A glutamate stands on a helix of our target, its negative charge met by a cluster of side chains from a nanobody. Beside it are an arginine on the same helix, a pair of strands, and a loop carrying an aspartate, a histidine and a proline. The target is a PadR family transcriptional regulator from a Candidatus Bathyarchaeota archaeon, possibly just one domain of it. Every structure and binding effect we discuss is predicted by computer, and none is measured at the bench.

The target sequence is: MKPELKPTVQERSLKAFLDLAILCALTDHPMTGYEINRLFLKKHRIFIGPSTIYSKLTSMERKGWIECIRNKAGRVYGLTEKGRKIAAKMADITREIQGFIRIMLKCRD

The starting nanobody is: QVQLQESGGGLVQAGGSLRLSCAASGRTFSLKAMGWFRQAPGKEREFVATIFLKGGYTYYTDSVKGRFTISRDNAKNTVYLQMNSLKPDDTAVYYCAAGPITYAGAPKPRWYDYWGQGTQVTVSS

Predicted structure:
């Protein structure tokens, strides 16, 4: 029996906020895209396709949030000072997201 | 709260090797990066090498790549700088630095909260 492929609410949410989730993952130490995906699998039981991870990493690098350190392990990413400042605001960002989602999904009245 | 102690400096002829050590003590559980800076007479302190304590990734300034290797001993909170193929231009006071935050990009002294007293490395022709 093949498992159902429909995404869960958790998987859809991780994908929707993937840039923020990657910022949080990188606050502790630099990682490759592979290590980031392994962290999401271990912590959240969610697999994100490699192309999706690397596309997001590319866009975050262009925004100046992360930078490639370039190491023998391949492309290793860490937070820039700009990325660290955004990560420091994560509690406020989370509250804004929660507030908006409650309004957006309020079906009665 | 964190104390850093360098050792291993000295006088060596060009082409020779030295190994610097930096032992961290105190509240070391908060440290996430350790590295080495150096300062030659009349010059500004410049970055040499760093290691990220989780993941073990390393980063070097271009002038020491292939000659210097930074490493660590997790059990002792000690970081080493193996310096091979030394040149007179490597003559400087070498400072150990450590901090609780990791950053990408060219390392800056202000990213590191704790500093050692320095150890002299002199490379003669």
């Amino acid at each position: 029996m093949k498992p159902e492929l429909k995404p869960t609410v958790q998987e859809r949410s991780l994908k929707a906020f993937l840039d923020l989730a990657i910022l949080c993952a990188l606050t502790d130490h630099p990682m490759t895209g592979y290590e980031i995906n392994r962290l999401f699998l271990k912590k959240h039981r969610i697999f994100i396709g490699p192309s999706t991870i690397y596309s997001k990493l590319t866009s975050m690098e262009r925004k100046g949030w992360i930078e490639c350190i370039r190491n023998k392990a391949g492309r290793v990413y860490g937070l820039t000072e700009k990325g660290r400042k955004i990560a420091a605001k994560m509690a406020d960002i989370t509250r804004e997201i929660q507030g908006f989602i409650r309004i957006m999904l309020k079906c009665r009245d | 709260q964190v104390q850093l102690q360098e050792s291993g400096g000295g006088l060596v002829q060009a082409g020779g090797s030295l190994r610097l050590s930096c032992a961290a003590s105190g509240r070391t559980f908060s440290l996430k990066a350790m590295g080495w800076f150096r300062q030659a007479p009349g010059k500004e302190r410049e970055f040499v090498a760093t290691i990220f304590l989780k993941g073990g990734y390393t980063y070097y300034t271009d002038s020491v790549k292939g000659r210097f290797t930074i490493s660590r001993d997790n059990a002792k909170n000690t970081v080493y700088l193996q310096m091979n193929s030394l040149k007179p231009d490597d003559t400087a006071v070498y400072y150990c630095a450590a901090g609780p935050i990791t950053y990408a990009g060219a390392p800056k002294p202000r990213w590191y909260d704790y500093w050692g007293q320095g150890t002299q490395v002199t490379v003669s022709s």

We number each chain sequentially, without an antibody numbering scheme. That glutamate is the target's Glu81, and the arginine is Arg84. The nanobody's CDR3 loop covers both and reaches the strand at Leu79. Its CDR2 lies across the target's His29, Pro30 and Ile69, while Lys32 of CDR1 pairs with target Asp28. Each round mutates the nanobody and is compared with the parent sequence, the best design so far.

Round one changes threonine 58 to isoleucine and tyrosine 103 to histidine, and comes out far behind in the prediction. In the parent sequence, Thr58 of CDR2 only grazes target Ile69 and Asn71, while Tyr103 of CDR3 rests against Glu81 and Arg84. The variant cannot be placed reliably, so we have no new contacts to read. A smaller, more polar ring may cover those side chains less well, but either mutation could be responsible.

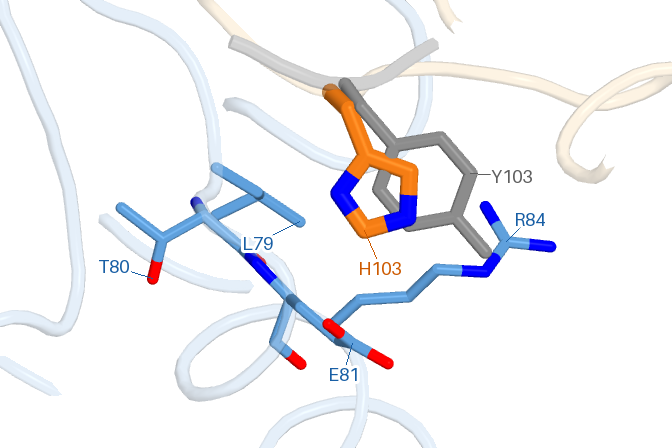
Tyrosine 103 to histidine near target Glu81 and Arg84, with the old side chain gray, the new one orange and target residues blue. Here and below, any dashes link polar atoms that lie close in one sampled model; the discussion ignores those that don't recur across predictions.

Round two takes isoleucine 101 to threonine and tryptophan 111 to alanine, for a large predicted loss. Both are in CDR3, where Ile101 leans on target Arg84 and Trp111 both touches and hydrogen-bonds to Glu81. No dependable complex emerges. Alanine has neither the broad ring nor the donor of tryptophan, and threonine offers less greasy surface than isoleucine, so both could contribute.

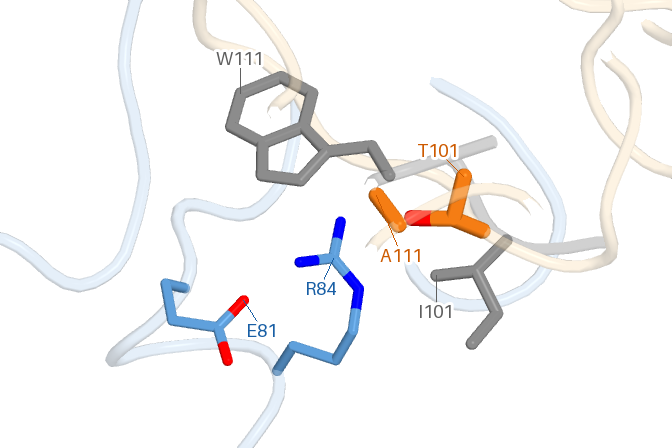
Tryptophan 111 to alanine and isoleucine 101 to threonine, with target Glu81 and Arg84.

In round three, lysine 54 to tyrosine comes out ahead in the prediction. The CDR2 lysine forms a salt bridge with target Asp28 and touches His29; the tyrosine keeps only the His29 contact. Meanwhile, the nanobody's Lys32 gains a hydrogen bond to the Asp28 backbone, and its Tyr57 gives up a hydrogen bond to target Glu35 while settling against Ile69 and Arg70. The benefit may lie in this resettling as much as in the new ring. Tyr54 joins the parent sequence.

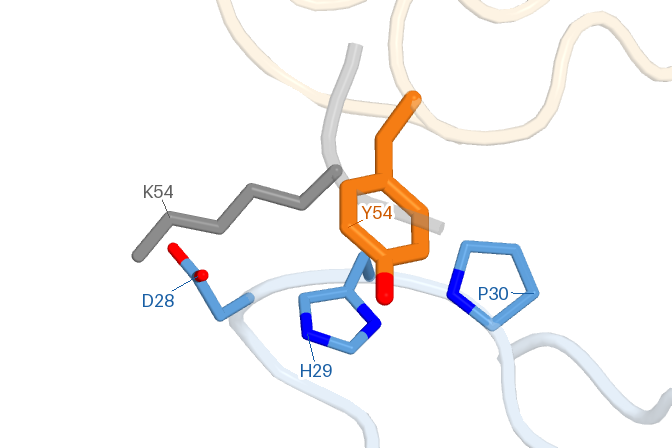
Lysine 54 to tyrosine beside target Asp28, His29 and Pro30.

Round four, tyrosine 54 to leucine with tyrosine 103 to leucine, falls far behind in the prediction. The nanobody gives up one ring against target His29 and another against Glu81 and Arg84, and its position becomes uncertain. Leucine is hydrophobic but lacks a flat face and a hydroxyl. Both replacements of Tyr103 have now accompanied large predicted losses, though neither comes alone.

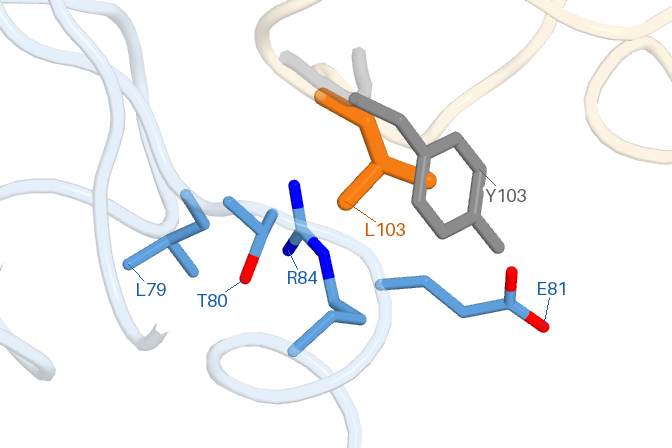
Tyrosine 103 to leucine, with target Leu79, Thr80, Glu81 and Arg84.

Round five combines threonine 102 to tyrosine with glycine 105 to glutamate, and the predicted loss is large. In the parent's CDR3, Thr102 hydrogen-bonds to target Arg84 through both side chain and backbone, and Gly105 just brushes Glu67. The variant has no trustworthy placement. It adds bulk at one position and an acid near a target acid at the other, and this round cannot separate the two.

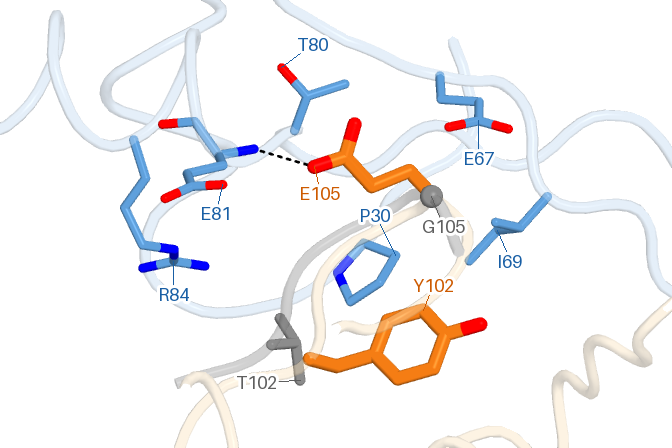
Threonine 102 to tyrosine and glycine 105 to glutamate, among target residues including Glu67, Glu81 and Arg84.

Round six pairs glycine 105 to glutamate with tryptophan 111 to glutamine, and lands far behind in the prediction. Glutamine could still donate a hydrogen bond to target Glu81, but it cannot supply the tryptophan's surface. With the glutamate also present near target Glu67, and no reliable complex to inspect, we learn little about position 111 itself.

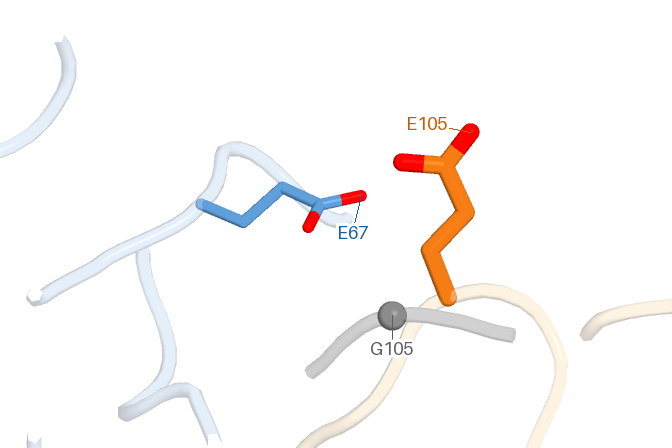
Glycine 105 to glutamate near target Glu67, with the variant overlaid on the parent's pose.

Round seven changes only alanine 104 to serine, and brings a large predicted loss. This CDR3 alanine nestles against target Glu67, Gly78 and Thr80, and its backbone hydrogen-bonds to the backbone of Leu79. Adding a single oxygen leaves the docking unresolved. Presumably the spot is snug, and a hydroxyl there either crowds the strand or is buried without a partner.

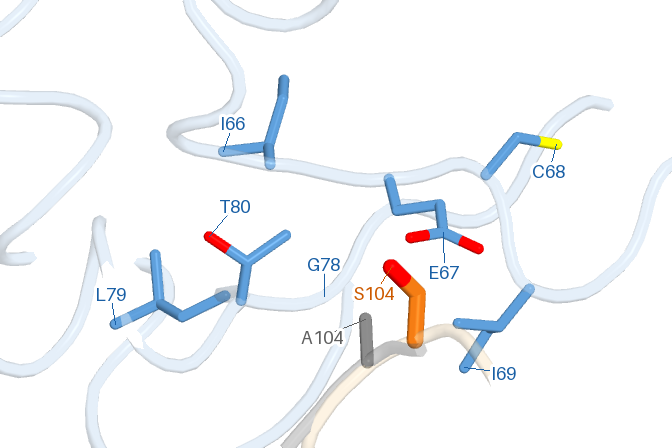
Alanine 104 to serine, overlaid on the parent's pose, beside target Glu67, Ile69, Gly78, Leu79 and Thr80.

In round eight, glycine 105 to glutamate on its own comes out far behind in the prediction. The faint contact with target Glu67 gives way to a complex too uncertain to describe. Charge repulsion is one plausible cause; another is that the loop needs a backbone shape that glycine adopts easily. This mutation is enough to account for rounds five and six, so those rounds say little about its partners.

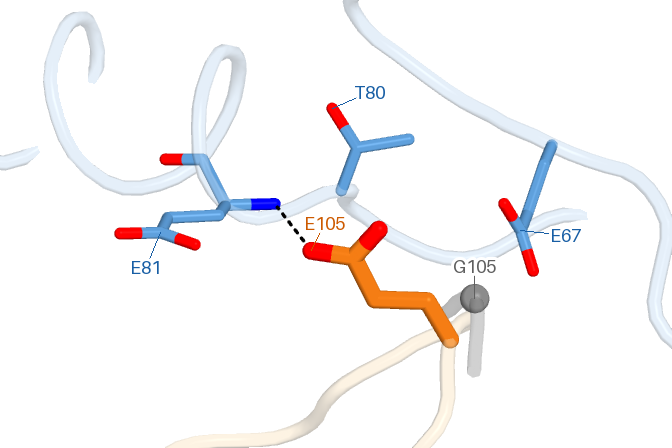
Glycine 105 to glutamate, with target Glu67, Thr80 and Glu81.

Round nine makes tyrosine 54 to histidine and tyrosine 57 to asparagine, at a large predicted loss. In the parent's CDR2, Tyr54 meets target His29, and Tyr57 spreads over Ile69, Arg70 and Val76. The variant finds no settled position. A short polar asparagine seems poorly suited to that largely hydrophobic strand surface, although the histidine may share the blame.

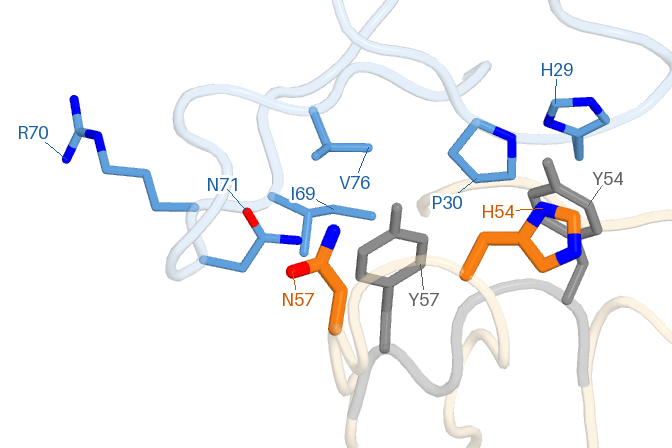
Tyrosine 57 to asparagine and tyrosine 54 to histidine, with target His29, Pro30, Ile69, Arg70 and Val76.

Round ten, isoleucine 101 to arginine with threonine 102 to tyrosine, delivers a predicted gain. Arg101 lies against target Arg84 as the isoleucine did, despite their like charges. Tyr102 loses the threonine's side-chain hydrogen bond to Arg84 but keeps the backbone one. It also hydrogen-bonds to the target backbone at Leu26 and Leu79, and touches Asp28, His29, Pro30 and Gly78, while the nanobody's Ala104 loses touch with Glu67 and Thr80.

A tyrosine is long enough to bridge the target's loop and strand, with a polar tip that suits exposed backbone. That makes it the likelier source of the gain, though the two mutations are not separated. Both enter the parent sequence.

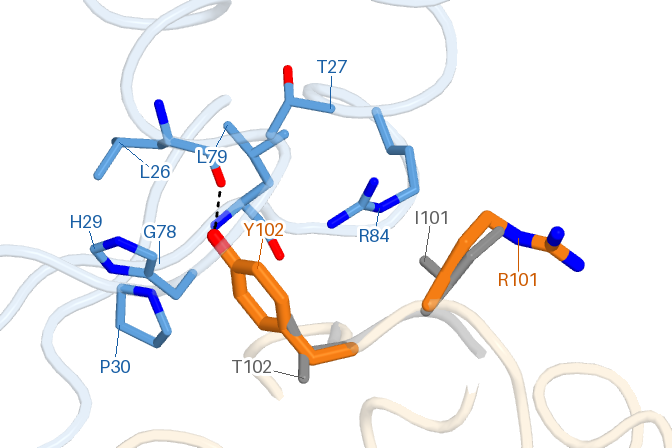
Threonine 102 to tyrosine and isoleucine 101 to arginine, among target residues including Leu26, His29, Pro30, Leu79 and Arg84.

Round eleven, alanine 106 to glycine, ends up far behind in the prediction. Ala106 has no lasting contact with the target, yet without it the nanobody cannot be docked with confidence. The contacts do not explain this. Perhaps a second glycine next to Gly105 makes CDR3 too flexible.

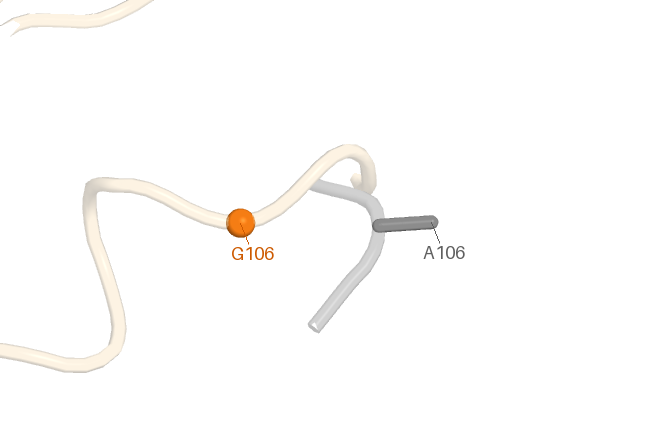
Alanine 106 to glycine, overlaid on the parent's pose, with no target residue near enough to draw.

Round twelve changes phenylalanine 52 to tyrosine and tyrosine 102 to arginine, for a large predicted loss. Phe52 of CDR2 sits against target Pro30 and Ile69, and Tyr102 holds the network we have just described. No credible arrangement is found for the variant. Arginine has the reach but not the aromatic shape, and the added hydroxyl at 52 may be unwelcome on a hydrophobic patch.

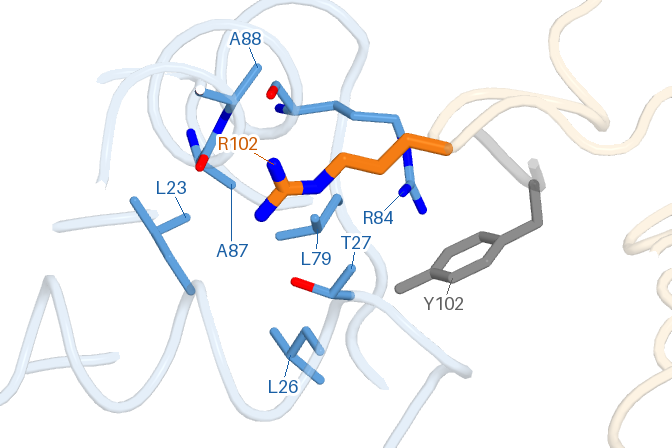
Tyrosine 102 to arginine, overlaid on the parent's pose, near target residues including Leu26, Thr27, Leu79 and Arg84.

With proline 107 to valine, round thirteen comes out far behind in the prediction. Neither residue makes a consistent contact with the target, so the interface offers no direct explanation. Proline restricts the backbone, and it may help hold CDR3 in shape.

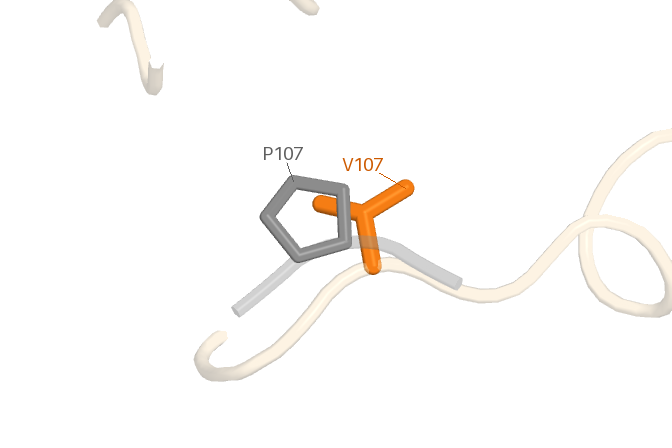
Proline 107 to valine, with no target residue close enough to appear.

Round fourteen brings phenylalanine 52 to isoleucine and proline 100 to glutamate, and comes out ahead in the prediction. Ile52 keeps the contact with target Pro30 and loses the one with Ile69. Position 100, in CDR3, has no regular target contact before or after. Nothing in the contacts accounts for the gain, and we cannot assign it to either mutation. The parent sequence takes both.

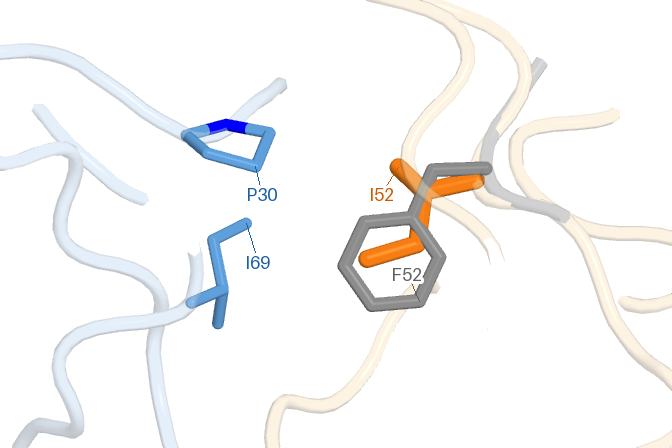
Phenylalanine 52 to isoleucine beside target Pro30 and Ile69.

Round fifteen, tyrosine 59 to leucine, finishes about level in the prediction. This CDR2 tyrosine by now only skims target Ile69, and leucine makes no persistent contact. The position appears peripheral, and the parent sequence keeps its tyrosine.

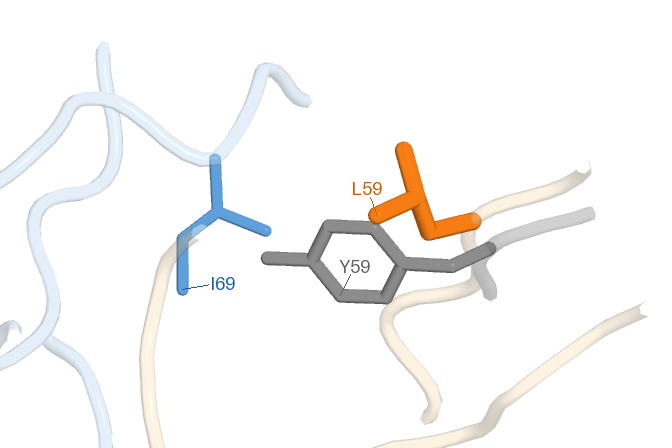
Tyrosine 59 to leucine near target Ile69.

In round sixteen, tyrosine 54 to lysine leaves the prediction essentially unchanged. Both side chains touch target His29, and the nanobody's Lys32 gains a salt bridge with Asp28. This reverses round three without a clear cost, which suggests that the tyrosine's advantage depends on the rest of the sequence. Tyr54 stays.

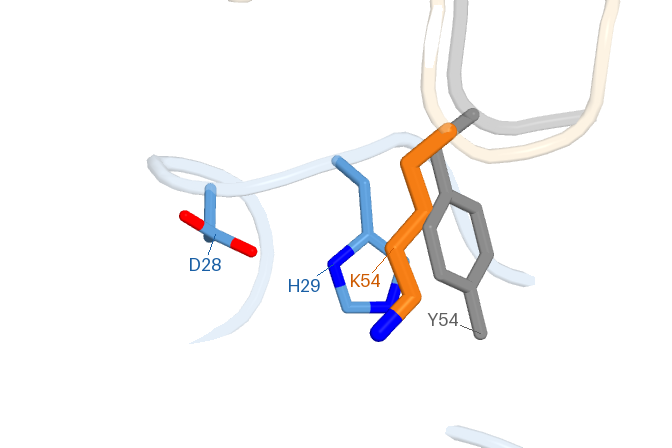
Tyrosine 54 to lysine, with target Asp28 and His29.

Round seventeen makes tyrosine 54 to phenylalanine and tyrosine 57 to isoleucine, and the result is a predicted loss. Phe54 still meets target His29, and Lys32 again pairs with Asp28. Ile57 retains target Pro30 and Ile69 but no longer reaches Arg70 or Val76. That reduced coverage is the more likely cause, though neither mutation is tested alone.

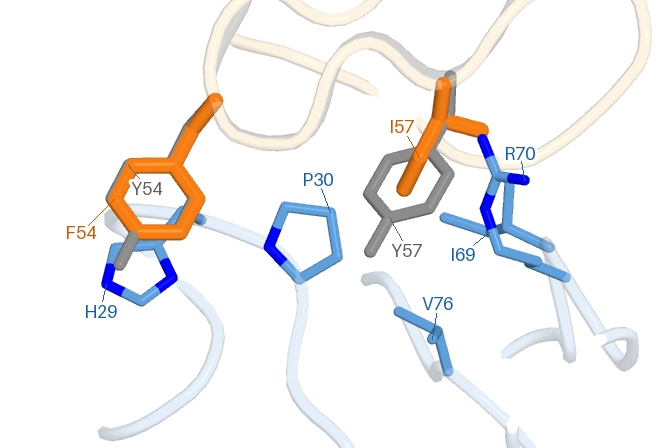
Tyrosine 57 to isoleucine and tyrosine 54 to phenylalanine, with target His29, Pro30, Ile69, Arg70 and Val76.

The best design overall is the one from round fourteen, carrying Ile52, Tyr54, Glu100, Arg101 and Tyr102. It comes out far ahead of the start in the prediction, with a confidently modelled interface.

Its sequence is: QVQLQESGGGLVQAGGSLRLSCAASGRTFSLKAMGWFRQAPGKEREFVATIILYGGYTYYTDSVKGRFTISRDNAKNTVYLQMNSLKPDDTAVYYCAAGERYYAGAPKPRWYDYWGQGTQVTVSS

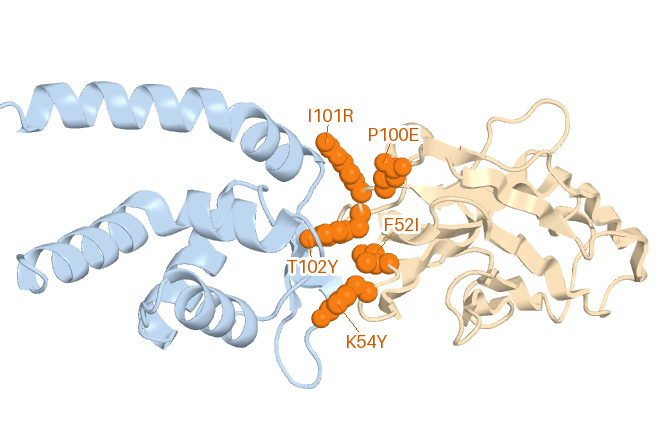
The whole final complex, with the target pale blue, the nanobody pale orange and side chains that differ from the start as orange spheres.

So what does this target want? The predictions favor a CDR3 with tyrosine at 102, bridging the target's loop and strand and hydrogen-bonding to the backbone of Leu26 and Leu79. They favor a small nonpolar alanine at 104, where the two backbones meet. Around target Glu81 and Arg84, the preferred design keeps the rings of Tyr103 and Trp111, the salt bridge from Arg110 and a long side chain at 101, though none of these is tested in isolation.

In CDR2, the predictions lean toward a broad aromatic at 57, covering target Pro30, Ile69, Arg70 and Val76, and a hydrophobic residue at 52 against Pro30. Position 54 accepts tyrosine or lysine against His29, and 59 tolerates leucine. What they argue against is a hydroxyl at 104, a glutamate at 105 near target Glu67, and replacing Ala106 with glycine or Pro107 with valine, even though those last two positions make no lasting contact with the target.